# Mutating a minibinder against an SMI1/KNR4 family protein

The target is an SMI1/KNR4 family protein from Actinomycetes.

Target sequence: MVKFQYLRSGIYVEHGREYQEGVDLATVSQVDLRWYYFLSDLSFTVDGVELAPPWSWTPVLDFLWSIQAVPAYMERGECFRLGFTENDDLIVFTPEAGKVRISCAYCTVEEVAEAVCDISELRDAWVAFRDAVLTELCEEYPQLAANPVLDELQL

Starting binder sequence: MKAYDKLSEENKEKVIAIIEKINKHTDSVIEEEGEVDAESQMEIKGRVKFLVRMLGLEAGISVETGKELTDEVLEVVSEKYGLPKLLQ

Predicted starting complex, target first:
Amino acid sequence: MVKFQYLRSGIYVEHGREYQEGVDLATVSQVDLRWYYFLSDLSFTVDGVELAPPWSWTPVLDFLWSIQAVPAYMERGECFRLGFTENDDLIVFTPEAGKVRISCAYCTVEEVAEAVCDISELRDAWVAFRDAVLTELCEEYPQLAANPVLDELQL
Amino acid sequence: MKAYDKLSEENKEKVIAIIEKINKHTDSVIEEEGEVDAESQMEIKGRVKFLVRMLGLEAGISVETGKELTDEVLEVVSEKYGLPKLLQ
């Protein structure tokens, strides 16, 4: 079972709010939405195996945008690498005959994690996650719902 | 005065490390794809913004100074690789 979760808490969320002061989220660029404003504590599990970064500063919209692309890469038989630029950590998605092998190693965690799921399971979990994240953020920041950049998330 | 020049020596070293990470990523894109297309340039811009923001959190750098520092780093990378869209 593939599951994504998002938790807004702590110093990184508050720091993101400081960057938002005086900003109209209806008009900001995709780059700013993805990397400036919405840091988070993520969970990404496949059959109970935790694959998300262990820290609380992951840009949730960048993660959402990036994972959107994975099913298409798998269908083309191409690997997808999502890097966390603070260090050498990354998640690698490898195609396996209608399935996705997902592997990660994080420098703050001694263990390597790996799991396999169906491409369709990943896609369906992404859709559920997208809806949850956008609902919560647009409830907190109503002007965000008016930003046309969000159309790229297949609303 | 440039925001970089006002930093402590420790924080200047961290900015240099950020530039080195971005150059490594950009070099990898060129090696794999032969060029840095518009999508890759958007990703590079996002990585710079993120890494400088994280440095700002760690170092207690104001949001205003952090945004200025981001622009300075983007200028360096833009000049090195001939990527003027990074400055837009």
């Amino acid at each position: 079972m593939v599951k994504f979760q998002y938790l807004r808490s702590g110093i990184y969320v508050e720091h993101g709010r400081e960057y938002q002061e005086g900003v109209d989220l209806a008009t900001v660029s995709q780059v700013d939405l993805r990397w400036y404003y919405f840091l988070s504590d993520l969970s990404f599990t496949v059959d109970g195996v935790e694959l998300a970064p262990p820290w609380s500063w992951t840009p949730v919209l960048d993660f959402l945008w990036s994972i959107q692309a994975v099913p298409a890469y798998m269908e083309r038989g191409e690997c997808f690498r999502l890097g966390f630029t603070e260090n050498d950590d990354l998640i690698v998605f490898t195609p396996e005959a209608g399935k996705v092998r997902i592997s990660c190693a994080y420098c703050t965690v001694e263990e390597v994690a790996e799991a396999v799921c169906d491409i369709s399971e990943l896609r369906d979990a992404w859709v559920a996650f997208r809806d949850a994240v956008l609902t919560e953020l647009c409830e907190e920041y109503p002007q965000l719902a008016a930003n046309p950049v969000l159309d790229e998330l297949q609303l | 005065m440039k925001a970089y020049d006002k930093l402590s020596e420790e924080n200047k070293e961290k900015v240099i490390a950020i530039i080195e990470k971005i150059n490594k990523h950009t070099d990898s894109v060129i090696e794999e794809e032969g060029e840095v297309d518009a999508e890759s340039q958007m990703e590079i811009k996002g990585r710079v913004k993120f890494l400088v923001r994280m440095l700002g959190l760690e170092a207690g750098i104001s949001v205003e100074t952090g945004k200025e520092l981001t622009d300075e780093v983007l200028e360096v990378v833009s000049e090195k690789y001939g990527l003027p869209k990074l400055l837009q």

All structures and outcomes described here come from computation, and none has been measured in an experiment.

## Design 1: G46Q

Q: The starting binder is the first parent sequence, and it has no reliable placement on the target, so its contacts are unknown. Does G46Q, which adds a polar side chain to its second helix, lose or gain predicted affinity?

A: It loses predicted affinity. The variant cannot be placed reliably either, so no contacts explain the loss. G46 stays.

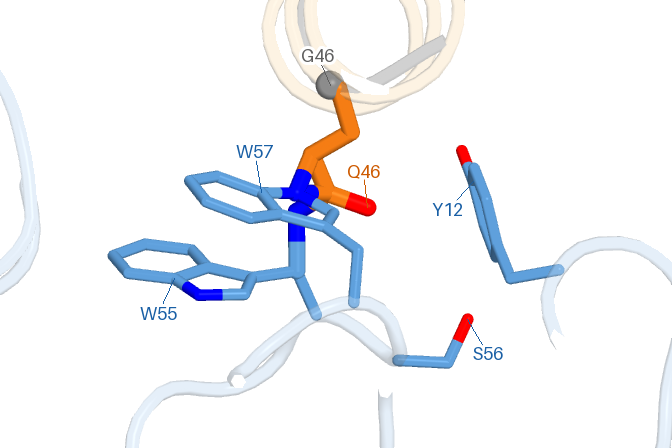
G46Q near target Y12, W55, S56 and W57, with the old binder laid onto the new pose, the old side chain in gray, the new one in orange and target residues in blue. Only one of the repeated predictions is pictured each time, with dashes for its possible hydrogen bonds; a bond that most other predictions lack is treated as absent in the text.

## Design 2: T70V

Q: T70, in the binder's third helix, also has no known contacts. Is T70V, which exchanges a hydroxyl for a methyl group, a gain or a loss for binding?

A: A loss, according to the prediction. The binding arrangement remains uncertain, which leaves the cause open, and T70 is kept.

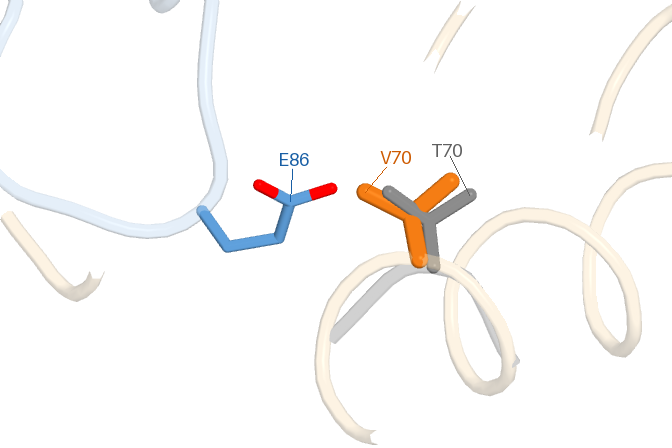
T70V near target E86, with the old binder laid onto the new pose.

## Design 3: L57A

Q: L57A shortens a leucine in the binder's second helix that has no assignable target partners. Does predicted binding rise?

A: Yes, it rises by a large margin. The binder now takes a well-defined position, with A57 against target Y12 and H15. A methyl group probably fits beside these rings where leucine is too bulky to let the helices meet. L57A joins the parent sequence.

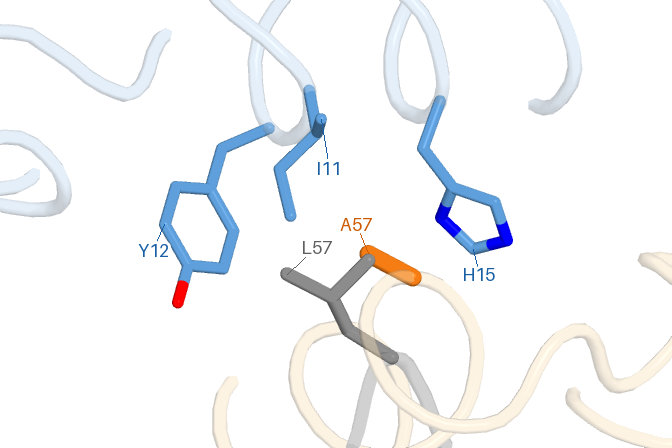
L57A with target I11, Y12 and H15.

## Design 4: R53F

Q: R53, in the binder's second helix, hydrogen bonds to the backbone of target Y12 and Y36 and lies against H15, Y19, Y36 and L39. Does R53F compromise recognition of the target?

A: No, predicted recognition is essentially unaffected. F53 meets target H15, G16, Y19, Y36 and L39 without arginine's hydrogen bonds. Elsewhere, the backbone of binder A57 gains a hydrogen bond to target H15, while binder K24 loses its salt bridge to target D88. These changes may roughly cancel. The parent sequence keeps R53.

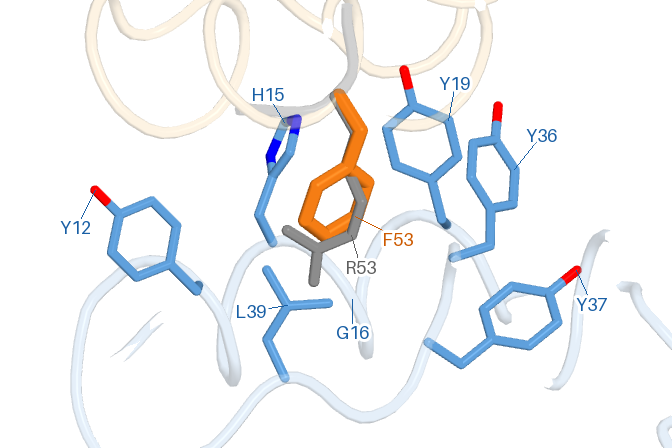
R53F among target Y12, H15, G16, Y19, Y36 and L39.

## Design 5: K49F

Q: K49, in the binder's second helix, forms a salt bridge with target D32 and rests against Y36. What happens to binding in the K49F variant?

A: It is expected to go down. F49 touches target V31 and Y36, and binder F50 picks up a contact with target E86, but the salt bridge is gone. A neutral, rigid ring seems a poor substitute for a slim, charged chain beside an aspartate. K49 stays.

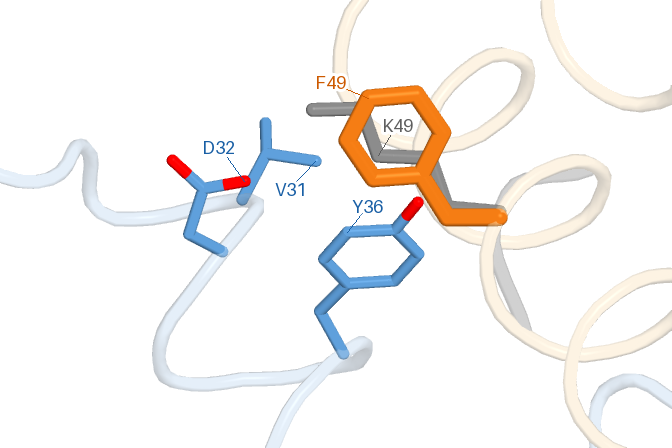
K49F with target V31, D32 and Y36.

## Design 6: E32W

Q: E32, in the binder's first helix, makes no lasting contact with the target. In which direction, if any, does E32W move binding?

A: The prediction shows no real movement. W32 only grazes target R81, so the large ring probably buries too little surface to matter. The mutation is not carried forward.

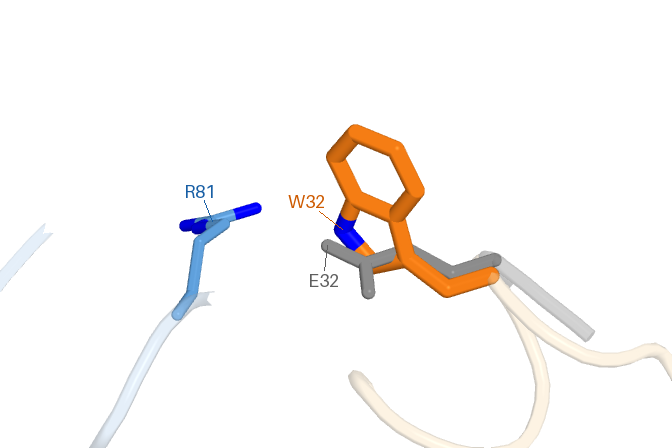
E32W with target R81.

## Design 7: A57T

Q: Binder A57 sits against target Y12 and H15. Does A57T, which brings a small branched side chain with a hydroxyl, lose or gain affinity relative to the parent sequence?

A: Neither gain nor loss is predicted. T57 touches target I11, Y12 and H15 and hydrogen bonds to H15. However, binder R53 loses contact with H15, and the salt bridge from binder K24 to target D88 disappears. The site apparently accepts a residue a little larger than alanine, with no net benefit. A57 remains.

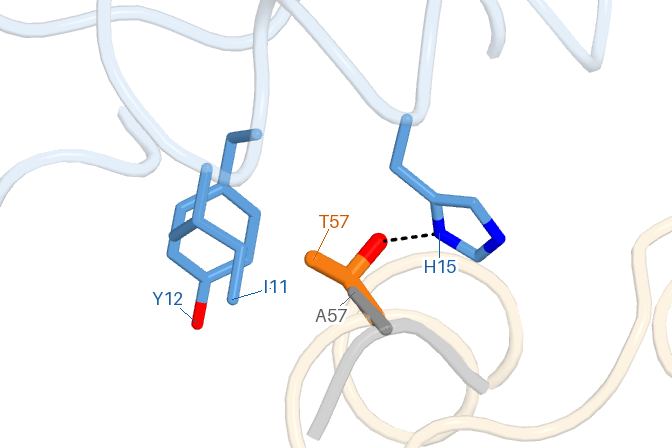
A57T with target I11, Y12 and H15.

## Design 8: R47Q

Q: R47, in the binder's second helix, leans on T85 in a target loop. Is the shorter, neutral side chain of R47Q a gain or a loss for binding?

A: Seemingly a large loss: the modelled binder no longer has a dependable position on the target. The T85 contact alone hardly explains this. Arginine's reach or positive charge may matter near a loop that also carries the acidic E86 and D88. R47 is retained.

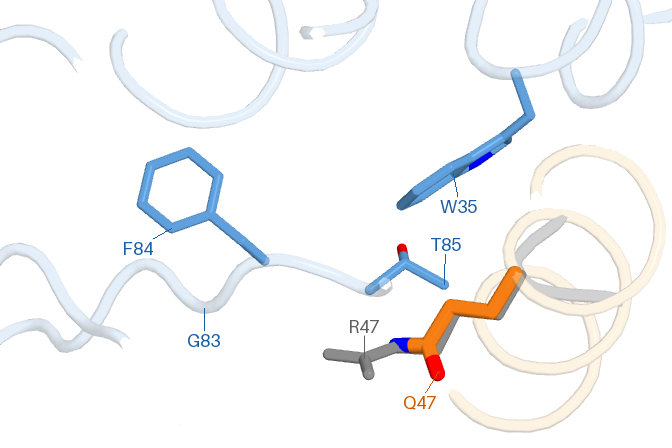
R47Q laid onto the parent's pose, with target W35, G83, F84 and T85.

## Design 9: V63L

Q: V63, in the binder's third helix, touches target E18 and Y19. Does binding rise after V63L, which stays hydrophobic and adds one carbon?

A: No, predicted binding falls steeply, and the complex becomes too uncertain to assign new contacts. Valine may fill a tight space against the target helix that cannot accommodate the longer leucine. The parent sequence keeps V63.

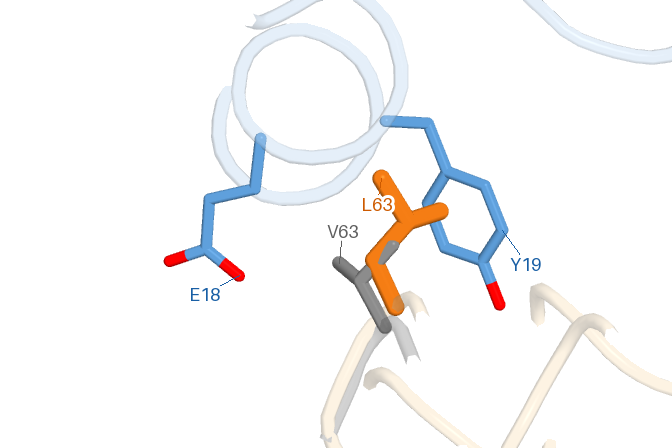
V63L laid onto the parent's pose, with target E18 and Y19.

## Design 10: R47H

Q: R47H places an imidazole ring where the binder's arginine meets target T85. Does it compromise recognition?

A: Yes, predicted recognition is severely compromised, and no trustworthy arrangement emerges. Histidine, like glutamine, is shorter than arginine, and it is mostly uncharged at neutral pH. Both results suggest a need for length or charge, though they cannot separate the two. R47 stays.

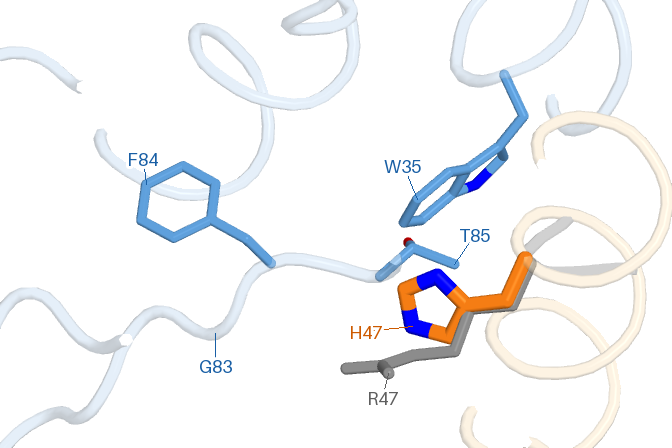
R47H laid onto the parent's pose, with target W35, G83, F84 and T85.

## Design 11: L51H

Q: L51, in the binder's second helix, lies against target loop residues T85 and E86. What happens to binding with L51H?

A: It is predicted to drop sharply, leaving the binder without a clear position. Leucine probably covers the nonpolar portions of those side chains in a way that a flat, polar ring cannot, although an effect on the binder's own fold is also possible. L51 is kept.

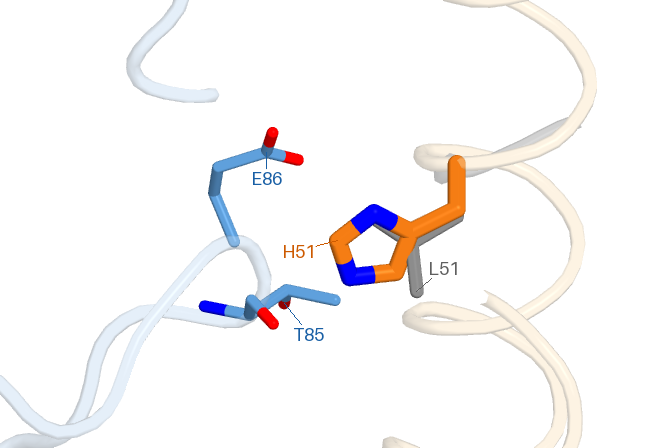
L51H laid onto the parent's pose, with target T85 and E86.

## Design 12: R53L

Q: Binder R53 contacts target H15, Y19, Y36 and L39 and hydrogen bonds to the backbone of Y12 and Y36. Which way does R53L move binding?

A: Upward: predicted binding improves. L53 keeps the contacts with target H15, Y19 and Y36, while giving up L39 and the hydrogen bonds. A compact hydrophobic residue probably suits this aromatic patch, where arginine's bonds may not repay the cost of confining a flexible, charged chain. R53L joins L57A in the parent sequence.

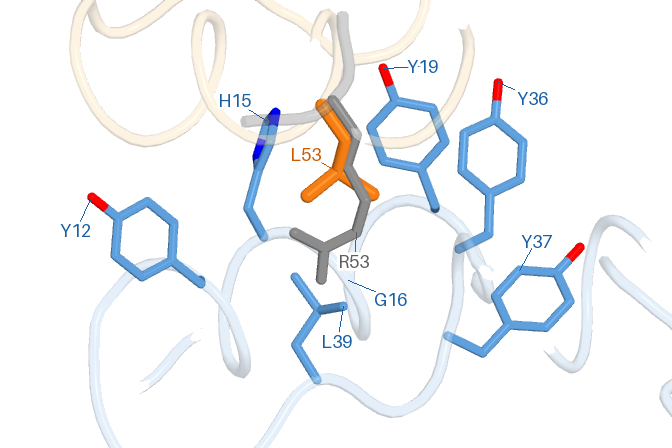
R53L among target Y12, H15, Y19, Y36 and L39.

## Design 13: K49R

Q: Binder K49 now touches target V31 and Y36 and pairs with D32. Does K49R, which preserves the positive charge, lose or gain affinity?

A: It loses affinity in the prediction. R49 has the same partners, salt bridge included, so the contacts do not explain the difference. The broader guanidinium group may fit less comfortably, which would mean that charge alone is not enough here. K49 remains.

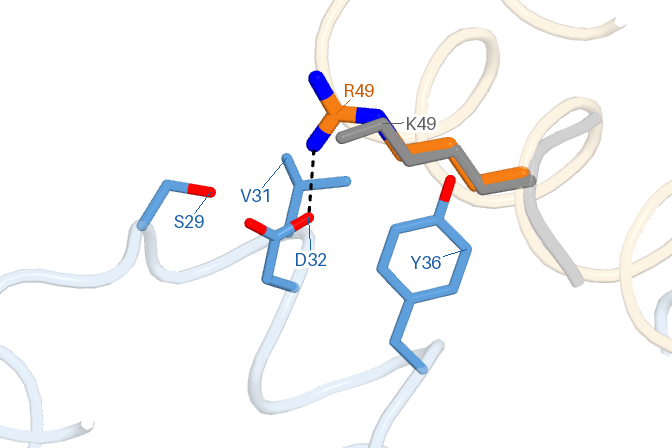
K49R with target S29, V31, D32 and Y36.

## Design 14: F50L

Q: F50, in the binder's second helix, nestles among target W35, L39, W57, P59 and T85. Is F50L a gain or a loss for binding?

A: A predicted gain. L50 reaches the same residues, so the contacts alone offer no reason. The smaller, aliphatic side chain may settle into this largely hydrophobic pocket with less strain. F50L is carried forward alongside R53L and L57A.

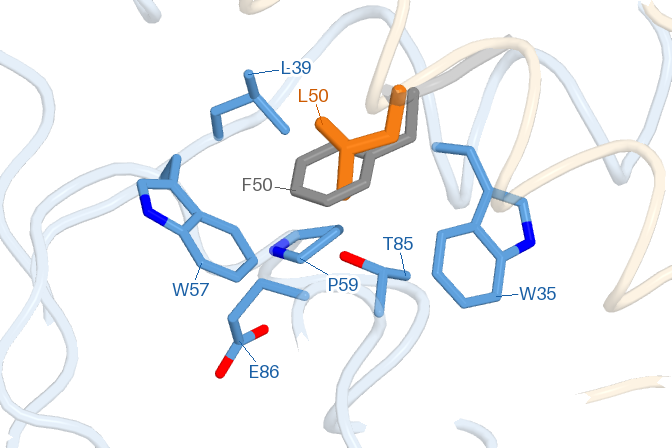
F50L among target W35, L39, W57, P59 and T85.

## Design 15: E39Q

Q: E39, early in the binder's second helix, has no persistent target partner. Does binding rise after E39Q removes its negative charge?

A: No, computed binding stays about flat. Q39 merely brushes target R34, suggesting that the position is too peripheral for this change to count. The parent sequence keeps E39.

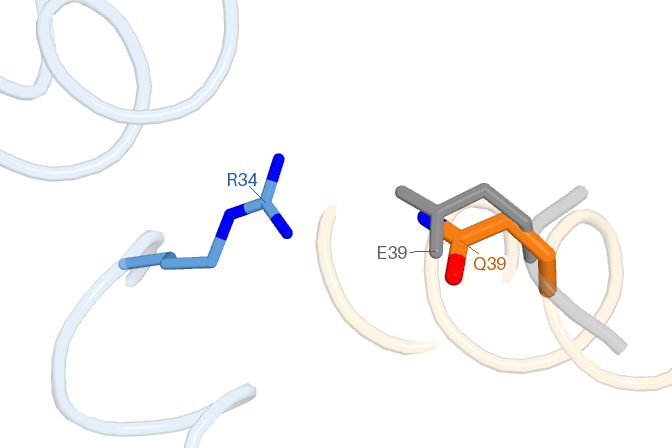
E39Q with target R34.

## Design 16: L53R

Q: Binder L53 rests on target H15, Y19 and Y36. Does L53R, which restores arginine now that position 50 holds leucine, compromise recognition?

A: Yes, modelled recognition suffers. R53 again hydrogen bonds to the backbone of target Y12 and Y36, and it touches Y19, Y36 and L39, though not H15. Leucine is thus favored with either residue at position 50, plausibly because partly burying a charge costs more than these bonds return. L53 stays.

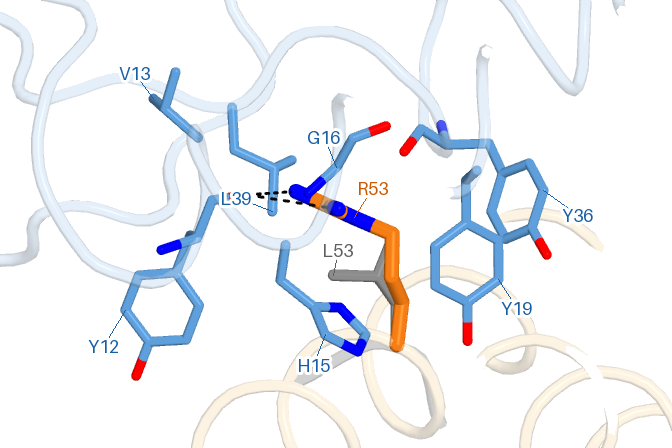
L53R among target Y12, H15, Y19, Y36 and L39.

## Design 17: K49L

Q: Binder K49 lies along target V31 and Y36 and forms a salt bridge with D32. What happens to binding when K49L puts a branched, nonpolar side chain there?

A: It is expected to fall a long way, and the variant has no settled placement. Leucine cannot pair with D32. Taken with phenylalanine and arginine, this suggests that the site prefers both lysine's charge and its slender shape. K49 is retained.

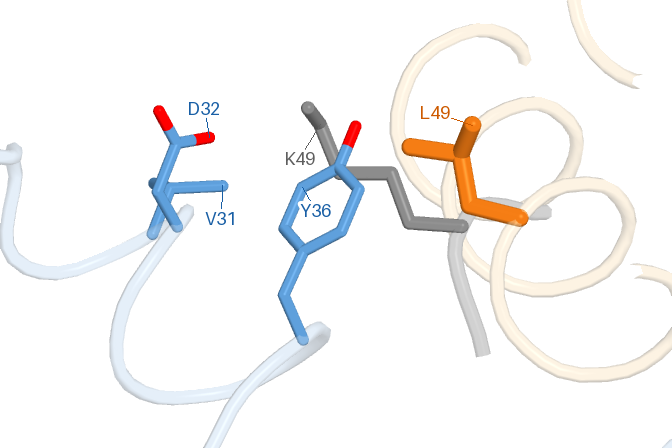
K49L laid onto the parent's pose, with target V31, D32 and Y36.

## Design 18: L53F

Q: L53F offers an aromatic ring where the binder's leucine meets target H15, Y19 and Y36. What is the direction of any change in binding?

A: Downward: predicted binding deteriorates. F53 keeps those partners and adds target Y12, G16 and L39. Elsewhere, however, binder E43 loses contact with target W35, binder L50 loses target W57, and the backbone of binder I61 loses its hydrogen bond to target H15. The larger ring may shift the binder enough to loosen the surrounding interface. L53 is kept.

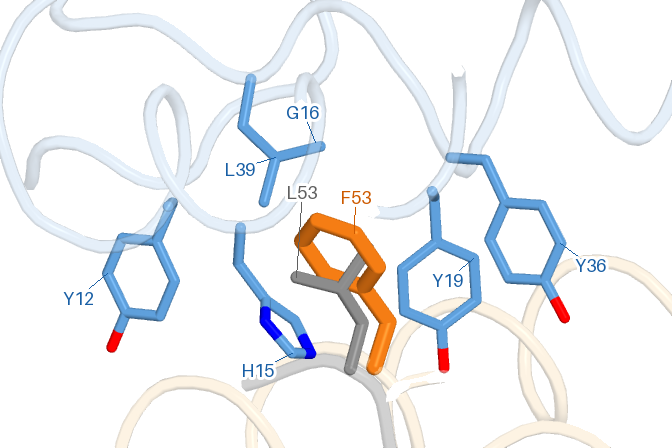
L53F among target Y12, H15, G16, Y19, Y36 and L39.

## What the predictions favor

The best overall is design 14, which carries F50L, R53L and L57A. It ranks far above the start and has a confidently predicted interface.

Final binder sequence: MKAYDKLSEENKEKVIAIIEKINKHTDSVIEEEGEVDAESQMEIKGRVKLLVLMLGAEAGISVETGKELTDEVLEVVSEKYGLPKLLQ

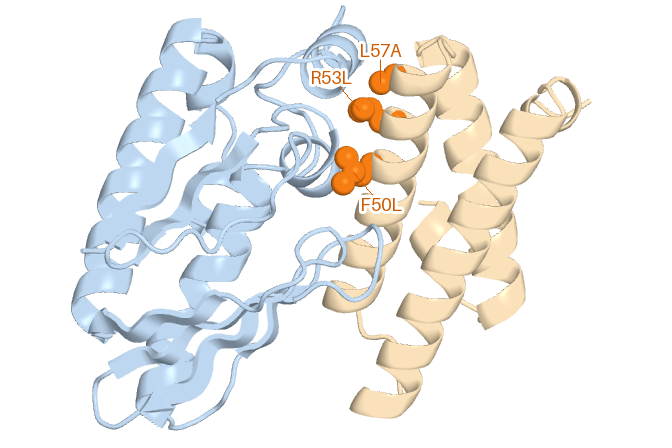
The whole final complex, with the target in pale blue, the binder in pale orange and side chains that differ from the start as orange spheres.

The binder's second helix carries most of the modelled interface, and the predictions favor modestly sized side chains along it. Leucine suits position 50, in the pocket formed by target W35, L39, W57, P59 and T85, and position 53, against target H15, Y19 and Y36. Position 57 needs a small residue, such as alanine or threonine, beside target Y12 and H15.

Around this core, the predictions favor keeping binder K49 paired with target D32, and binder L51 and V63 unchanged. They also favor binder R47, which in the final complex touches target T85 and hydrogen bonds to the backbone of F84. The mutations tried at the binder's peripheral positions 32 and 39 make little difference.

The choices to avoid are extra bulk at binder positions 50, 53, 57 and 63, arginine at 53, histidine at 51, and shorter, neutral residues at 47. Even conservative swaps such as K49R and V63L lower predicted binding. On this target, a side chain that fits appears to be worth more than one that adds contacts.